# Reviewing a minibinder against xanthine phosphoribosyltransferase

The binder covers a patch on xanthine phosphoribosyltransferase from a Clostridiales bacterium, made up of one exposed helix, the loop that follows it and a rim of mostly polar residues. All structures and changes in binding described here come from computation, not from measurement.

Target sequence: MRALRQAIKESGIGIGTDIVKVSSFLNHGLDTGLLFEMGEAVARHFEADHPELVMTVEASGIALALTTAHALGNLPVVFCKKTPAKNLDDASYTTSCTSFTRGTNYMMRCEKNLIKPNTRVLIVDDFLANGAAIRGMLDIISQAQAIPVGAAVAIEKGFQPGGQQLRHEGIKLLSLSIVQEIRDGVIHLKDD

Starting binder sequence: MSFEERLAQLLKDIKAVAFLIKMKAESKGKFPNAEKTIRRLKEQLKRLYDDRAELIAEEARRQ

Backbone model:
């Protein structure tokens, strides 16, 4: 996707070898024009799979999930909440996740009545690194007896294993951009 | 939707549930609810296969 590639090149900041800072347009500040273009691109890729619900996790994935769901014909969006383990209840599906960036465990939760069995669910998030967030959402989908049609992300860290592993296991995965490496503060995208 | 489109979608749904079963089975850590989830997914998969059989039978009756 050309517009996203341009935004990363013009406004993205590479830090060390592993941090992609896109706070000016994607996950703190939001470029609405870009986000709607990304939603259309995701929708075009998945419309033939007839998704019925878009799932994401709070907070930064919600914007792309919203524009994607709009482009797919105003689908409902459900976002998993992050919670400490002590705040769990029986009204929610839950799964545990480990944040690689922070090295901490957290729980994802989703109220059970928001996902019905056999609902076709598209996962959307802003980043894909090691795949822990997508796998957590897949686990929630499995508990709900729903159907994962695939996953889409704005930015895949191609130097981490999550995308390759998920594709190898057979999930339909769209990455709107793939970071091949970060060198000398410069973000190098796949197919540059 | 046409018969071909309905069948294609049903086959995608079957593949997706089979993927979830495999993913859960390959999680070697046994949490108490993992076996229950796999059992429920297998019941879901059986229902999808029954749906496929009914769809094929319905189309055969139209011929």

The target's helix presents L138, D139, S142 and Q143, and its loop runs from Q145 to P148. On one flank lie E169 and I171, and on the other A48, D49, H50, N118 and R120. The 63-residue binder meets this surface with two helices joined by a loop. Every change below is in the binder, and each mutant is compared with the template, meaning the best design up to that point.

## 1. D13R/L20V

Binder D13 rests against target I147, while L20 sits among target L138, S142 and P148. With D13R/L20V introduced, the predicted affinity falls sharply. The mutant cannot be placed reliably on the target, so its contacts are unknown. Valine may be too short for this site, and arginine may be repelled by target R120.

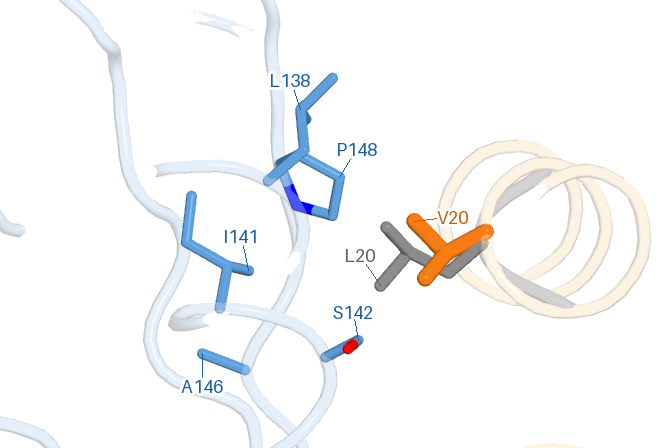
L20V, overlaid on the template's pose near target L138, S142 and P148, with the old side chain gray, the new one orange and target residues blue. Here and below, any dashes link polar atoms that lie close in one sampled model; the text follows the consensus of the predictions, so the two can differ.

## 2. L20Q/L41S

Both leucines touch target S142, L20 from the first helix and L41 from the second. The L20Q/L41S mutant is predicted to bind far less tightly than the template. Q20 hydrogen-bonds to the backbone of target A146 but loses L138, and S41 only grazes S142. The new bond probably cannot repay the loss of nonpolar cover.

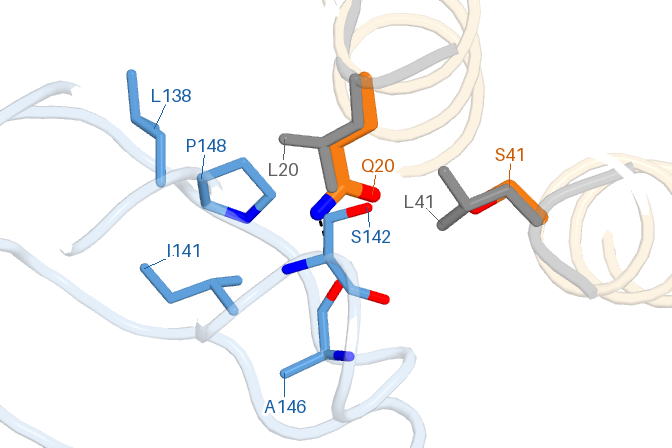
L20Q/L41S beside target L138, S142, A146 and P148.

## 3. L20F/R40M

L20 occupies the site beside target P148, and binder R40 hydrogen-bonds to target Q145 and the backbone of Q143. The computed consequence of L20F/R40M for complex formation is a large loss. F20 keeps leucine's partners and adds target I141, but M40 bonds only through its backbone. Binder Q9 and Q44 also lose their bonds to H50 and N118. A bulky ring could be disturbing the fit, or arginine's polar tip could be missed.

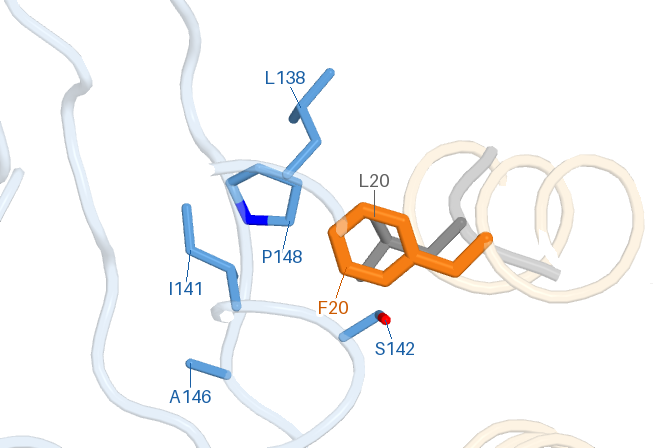
L20F among target L138, I141, S142 and P148.

## 4. A16G/F19R/K24Y/L41M

Binder A16 touches target P148, F19 covers L138, E169 and I171, K24 forms a salt bridge with D139, and L41 meets S142. With all four changed, the modelled affinity drops steeply. The binder shifts, G16 hardly reaches P148, and R19 leaves the nonpolar patch for the backbone of G170. Y24 hydrogen-bonds to D139, and M41 still meets S142. Uncovering the patch is one plausible cost.

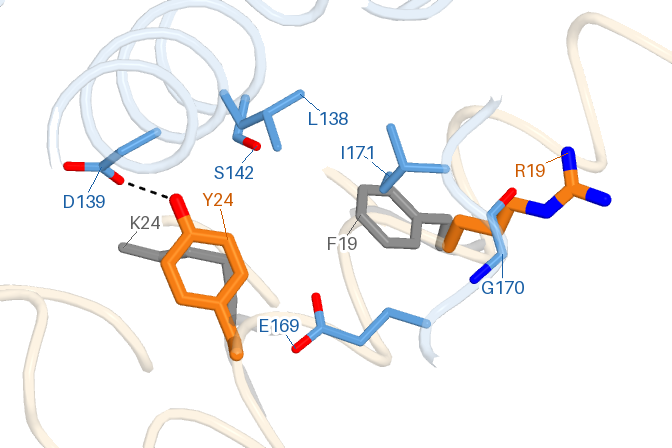
F19R and K24Y with target L138, D139, S142, E169, G170 and I171.

## 5. D13N/Q44R

D13 lies on target I147, and binder Q44 hydrogen-bonds to target N118 and the backbone of Q145. D13N/Q44R is expected to bind much more weakly than the template. Locally it looks well connected: N13 bonds to R120, and R44 keeps glutamine's bonds while reaching A146 and I147. However, binder Q9 and R40 lose hydrogen bonds, and binder E26 comes close to the like-charged target E169. Accommodating arginine may strain neighbouring contacts.

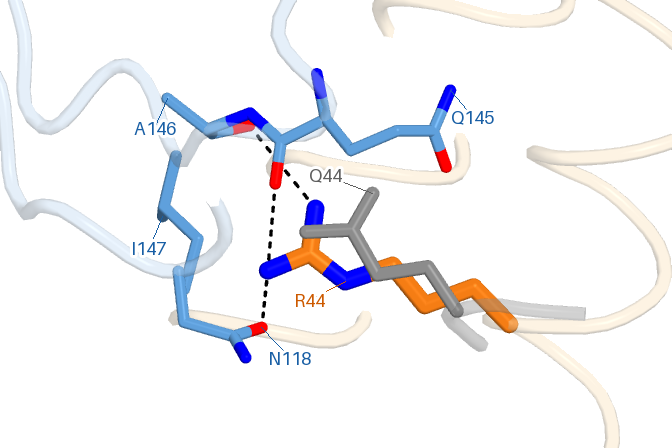
Q44R beside target N118, Q145, A146 and I147.

## 6. M1N/K12R/L41Y/Q44Y

Binder M1 brushes target H50, and K12 bonds to D49 and the backbone of A48. L41 and Q44 meet target S142 and Q145, respectively. For complex formation, these changes bring a large predicted loss. No dependable binding arrangement emerges. Two tyrosines a turn apart might crowd the target's loop, but there are no contacts to confirm this.

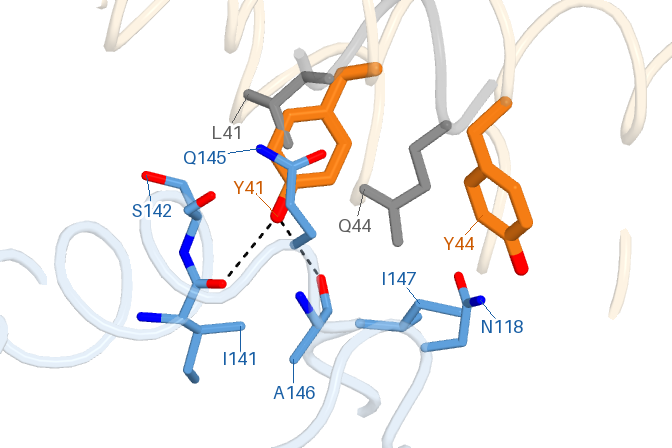
L41Y and Q44Y with target N118, S142, Q145 and I147.

## 7. K12M/D13F

K12 pairs with target D49, and its neighbour D13 touches I147. With K12M/D13F introduced, the computed affinity falls a long way. The binder moves, setting M12 against target V149 and F13 against R120 and I147. The salt bridge disappears, as does the bond from Q9 to H50. This charged rim seems poorly served when both residues turn nonpolar.

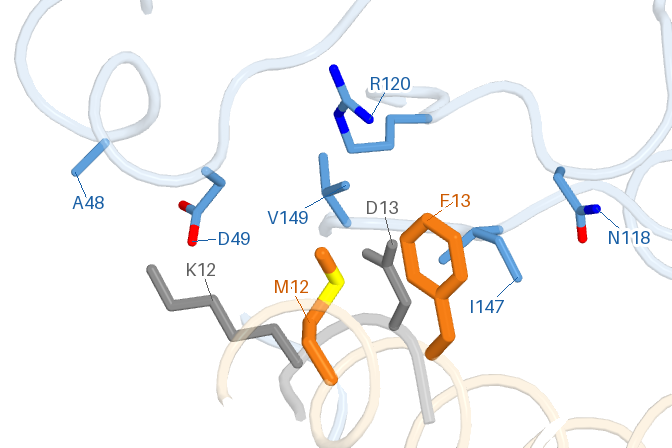
K12M/D13F near target A48, D49, R120, I147 and V149.

## 8. D13S/L20M

D13 and L20 contact the adjacent target residues I147 and P148, respectively, and L20 also reaches L138 and S142. The D13S/L20M mutant is predicted to bind less tightly than the template. S13 hydrogen-bonds to R120, M20 trades L138 for I141, and Q9 loses its bond to H50. Methionine may fit less snugly than leucine, while serine lacks a charge to complement R120.

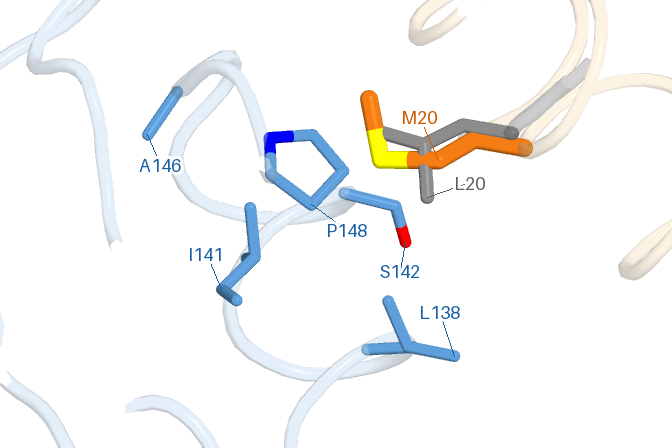
L20M among target L138, I141, S142 and P148.

## 9. Q9L/M23W

Binder Q9 hydrogen-bonds to target H50 and leans on R120, while M23 touches L138. The modelled consequence of Q9L/M23W is a gain in binding, and this mutant becomes the template. L9 lies against H50 and R120. W23 spreads over R135, L138 and D139, although L20 loses touch with L138. Covering the flat or aliphatic parts of polar target residues may explain the gain, which cannot be assigned to either change alone.

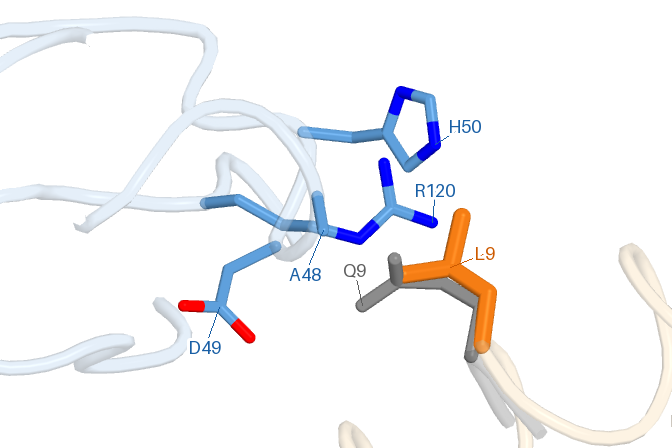
Q9L beside target A48, D49, H50 and R120.

## 10. A8S/W23M/K30E/T37K

Binder A8 and K30 have no lasting target contact, W23 spans R135, L138 and D139, and T37 touches S142. With these changes introduced, the predicted affinity falls sharply. M23 keeps only L138, and K37 forms a salt bridge with D139. F19 and L20 gain nonpolar contacts, but L9 leaves R120, R40 loses its bonds to Q145, and E26 approaches E169. The new salt bridge may draw the second helix away from a better position.

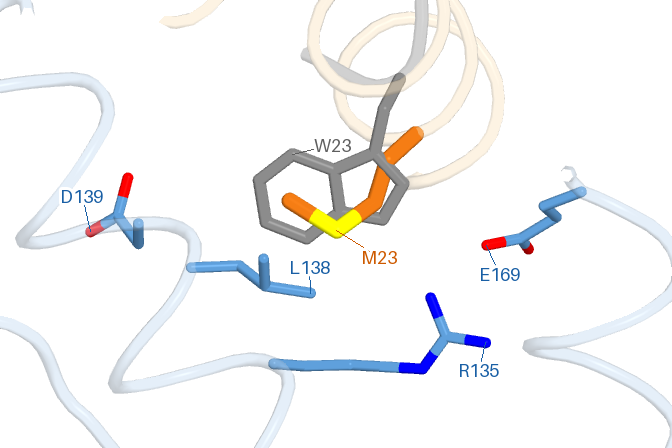
W23M with target R135, L138, D139 and E169.

## 11. D13P/F31L/T37I/Q44N

In this template, D13 forms a salt bridge with target R120, and binder loop residue F31 touches D139. T37 meets S142, and Q44 bonds to N118 and Q145. The mutant is expected to bind far less tightly than the template. Its position on the target is uncertain. Proline is a natural suspect, since it removes the charge and tends to break a helix.

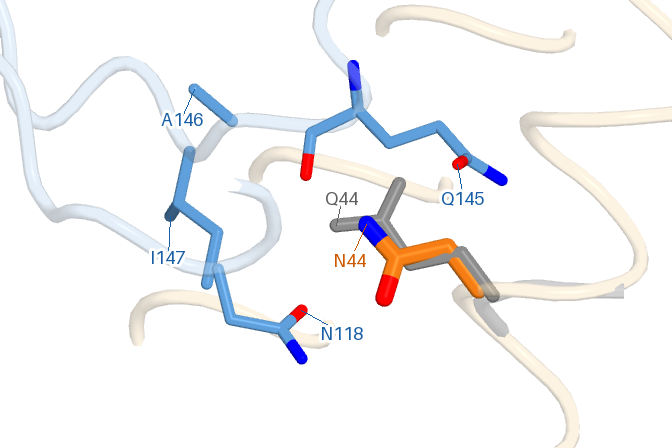
Q44N, overlaid on the template's pose near target N118, Q145, A146 and I147.

## 12. K22N/W23M/K24H/E26K

Binder K22 and E26 make no persistent target contact, W23 covers R135, L138 and D139, and K24 pairs with D139. The computed effect on complex formation is a gain, so all four changes pass into the template. M23 touches R135 and L138, and H24 hydrogen-bonds to D139. L9, F19 and L20 pick up D49, I171 and L138, respectively, while Q44 loses its bond to N118.

Tryptophan is evidently dispensable in this setting. N22 and K26 stay clear of the target, but E26K may remove the repulsion with E169 suggested by mutants 5 and 10. No mutant tests that idea alone.

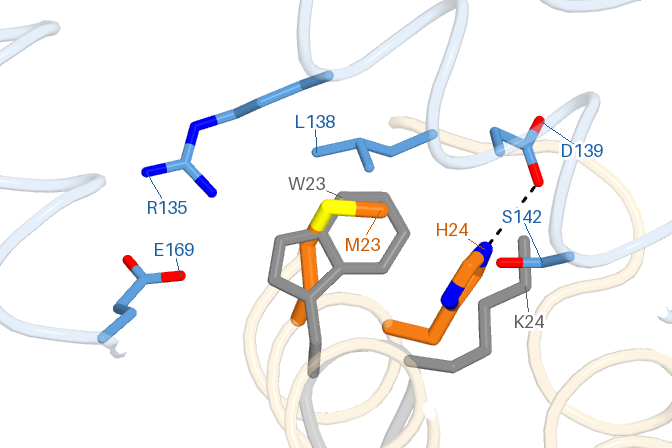
W23M and K24H with target R135, L138, D139 and S142.

## 13. K12R/K30H/F31Q/R47A

K12 pairs with target D49, the backbone of K30 bonds to S96, F31 lies on R135 and D139, and R47 grazes Q145. With these four replaced, the modelled affinity falls. R12 keeps the salt bridge and bonds to the backbone of A48, but nears the positively charged target K172. H30 and A47 make no lasting contact, Q31 only skims the surface, and H24 switches its bond to S142. A looser binder loop and charge repulsion may both contribute.

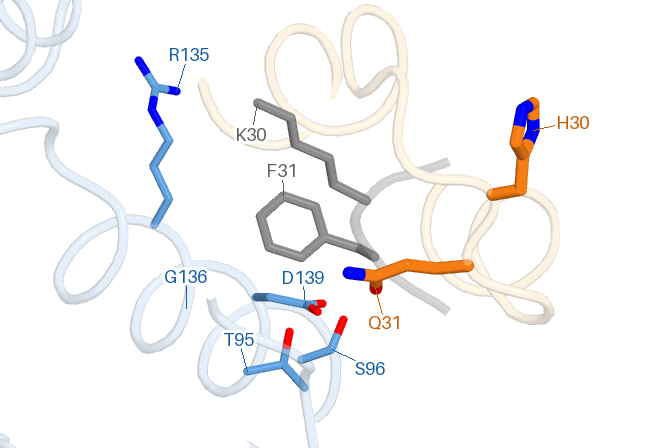
F31Q and K30H near target T95, S96, R135 and D139.

## 14. L20M/M23E/F31M/R47P

L20 and M23 share target L138, F31 covers R135 and D139, and R47 lightly touches Q145. This mutant is predicted to bind much less tightly than the template. No trustworthy placement is found. In principle, E23 puts a charge against a nonpolar side chain and P47 disrupts the second helix, so either could be costly.

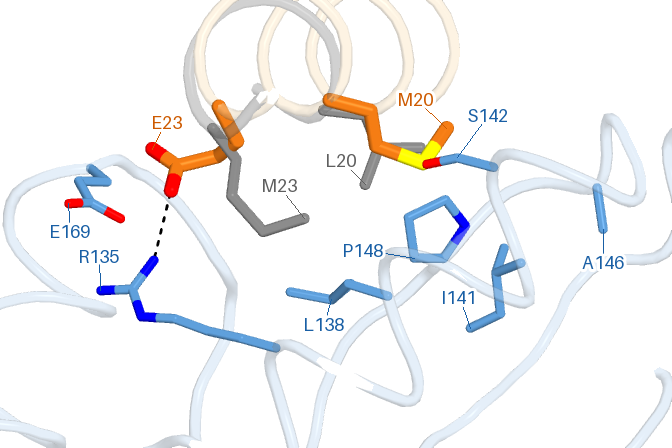
L20M and M23E with target R135, L138, S142 and P148.

## 15. A16G/A60K

A16 rests on target P148, whereas binder A60 has no regular target contact. For complex formation, A16G/A60K makes essentially no predicted difference, and the template is kept. G16 scarcely touches P148, K60 stays off the target, and K30 loses its bond to S96. Alanine's methyl group appears to contribute little here, which makes A16G a less likely culprit in mutant 4.

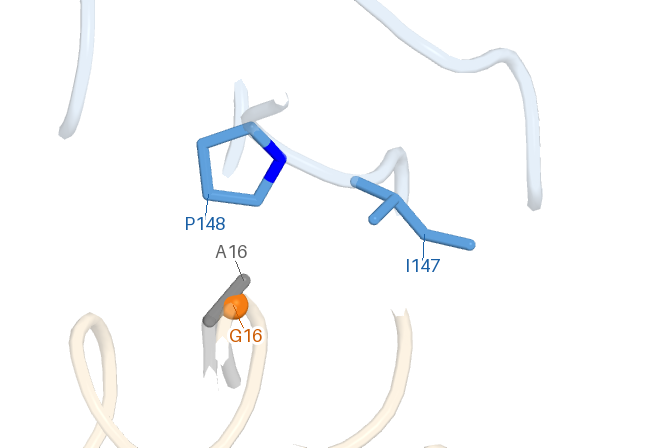
A16G next to target I147 and P148.

## 16. F19W/L20A/M23H/P32M

Binder F19, L20 and M23 surround target L138, while P32 brushes S96 and D139. With all four changed, the computed affinity drops heavily. W19 keeps phenylalanine's partners and bonds to the backbone of E169. In contrast, A20 and H23 lose L138 and hardly touch the target, M32 only grazes M107, and F31 leaves R135. Hollowing out the nonpolar centre probably outweighs anything the larger ring adds.

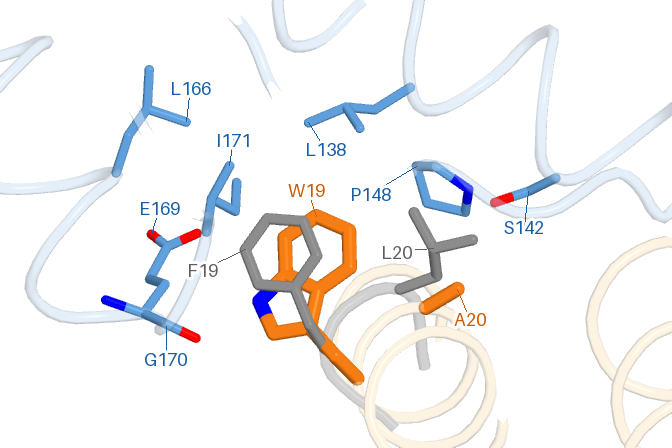
F19W and L20A with target L138, S142, P148, E169 and I171.

## 17. F31Y/T37K

F31 lies across target R135 and D139, and T37 touches S142. The F31Y/T37K mutant is expected to bind less tightly than the template. Y31 keeps only D139, K37 pairs with D139 and touches Q143, and K30 loses its bond to S96. As in mutant 10, a salt bridge from position 37 accompanies a loss, perhaps here because it unsettles the binder's loop.

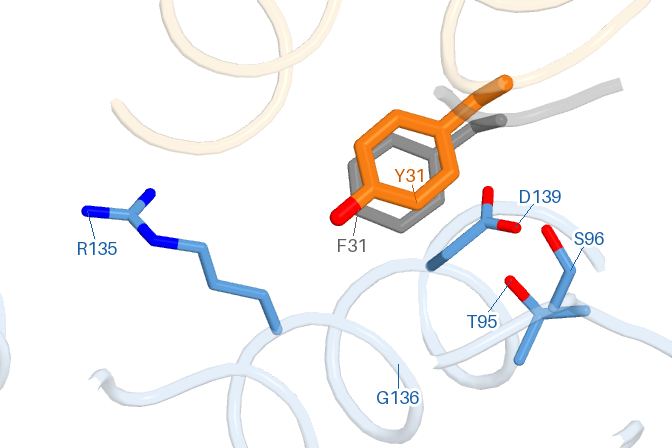
F31Y near target T95, S96, R135 and D139.

## What the target wants

The best design is mutant 12, which carries Q9L/K22N/K24H/E26K relative to the start, with methionine restored at position 23. It is predicted to bind more tightly than the starting binder, and its interface is modelled with confidence.

Final binder sequence: MSFEERLALLLKDIKAVAFLINMHAKSKGKFPNAEKTIRRLKEQLKRLYDDRAELIAEEARRQ

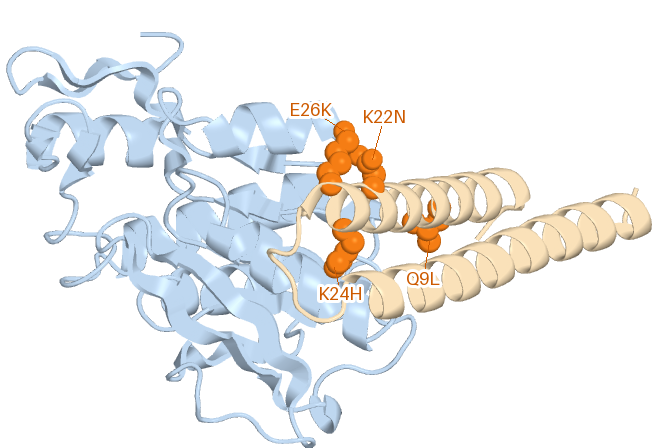
The whole final complex, with the target pale blue, the binder pale orange and side chains that differ from the start as orange spheres.

The predictions favor a nonpolar centre around target L138, S142 and P148, supplied by binder F19, L20, M23 and L41. Every mutant that replaces L20 fares worse, whether the substitute is smaller, larger or polar. Position 23 accepts methionine or tryptophan, and position 16 tolerates alanine or glycine. Since changes always come in groups, all these preferences are inferences.

At the rim, the predictions favor leucine at binder position 9 against target H50 and R120, with K12 and D13 complementing the charges of D49 and R120. Target D139 is met by a hydrogen bond from H24 and by the ring of F31, which also covers R135. On the second helix, a small T37 sits by S142, while R40 and Q44 supply hydrogen bonds to the Q145 loop.

The computed results argue against charged residues in the nonpolar centre, prolines within the helices, lysine at position 37 and, more tentatively, an acid at position 26 near target E169. Above all, they discourage adding a hydrogen bond or salt bridge at the expense of the existing fit.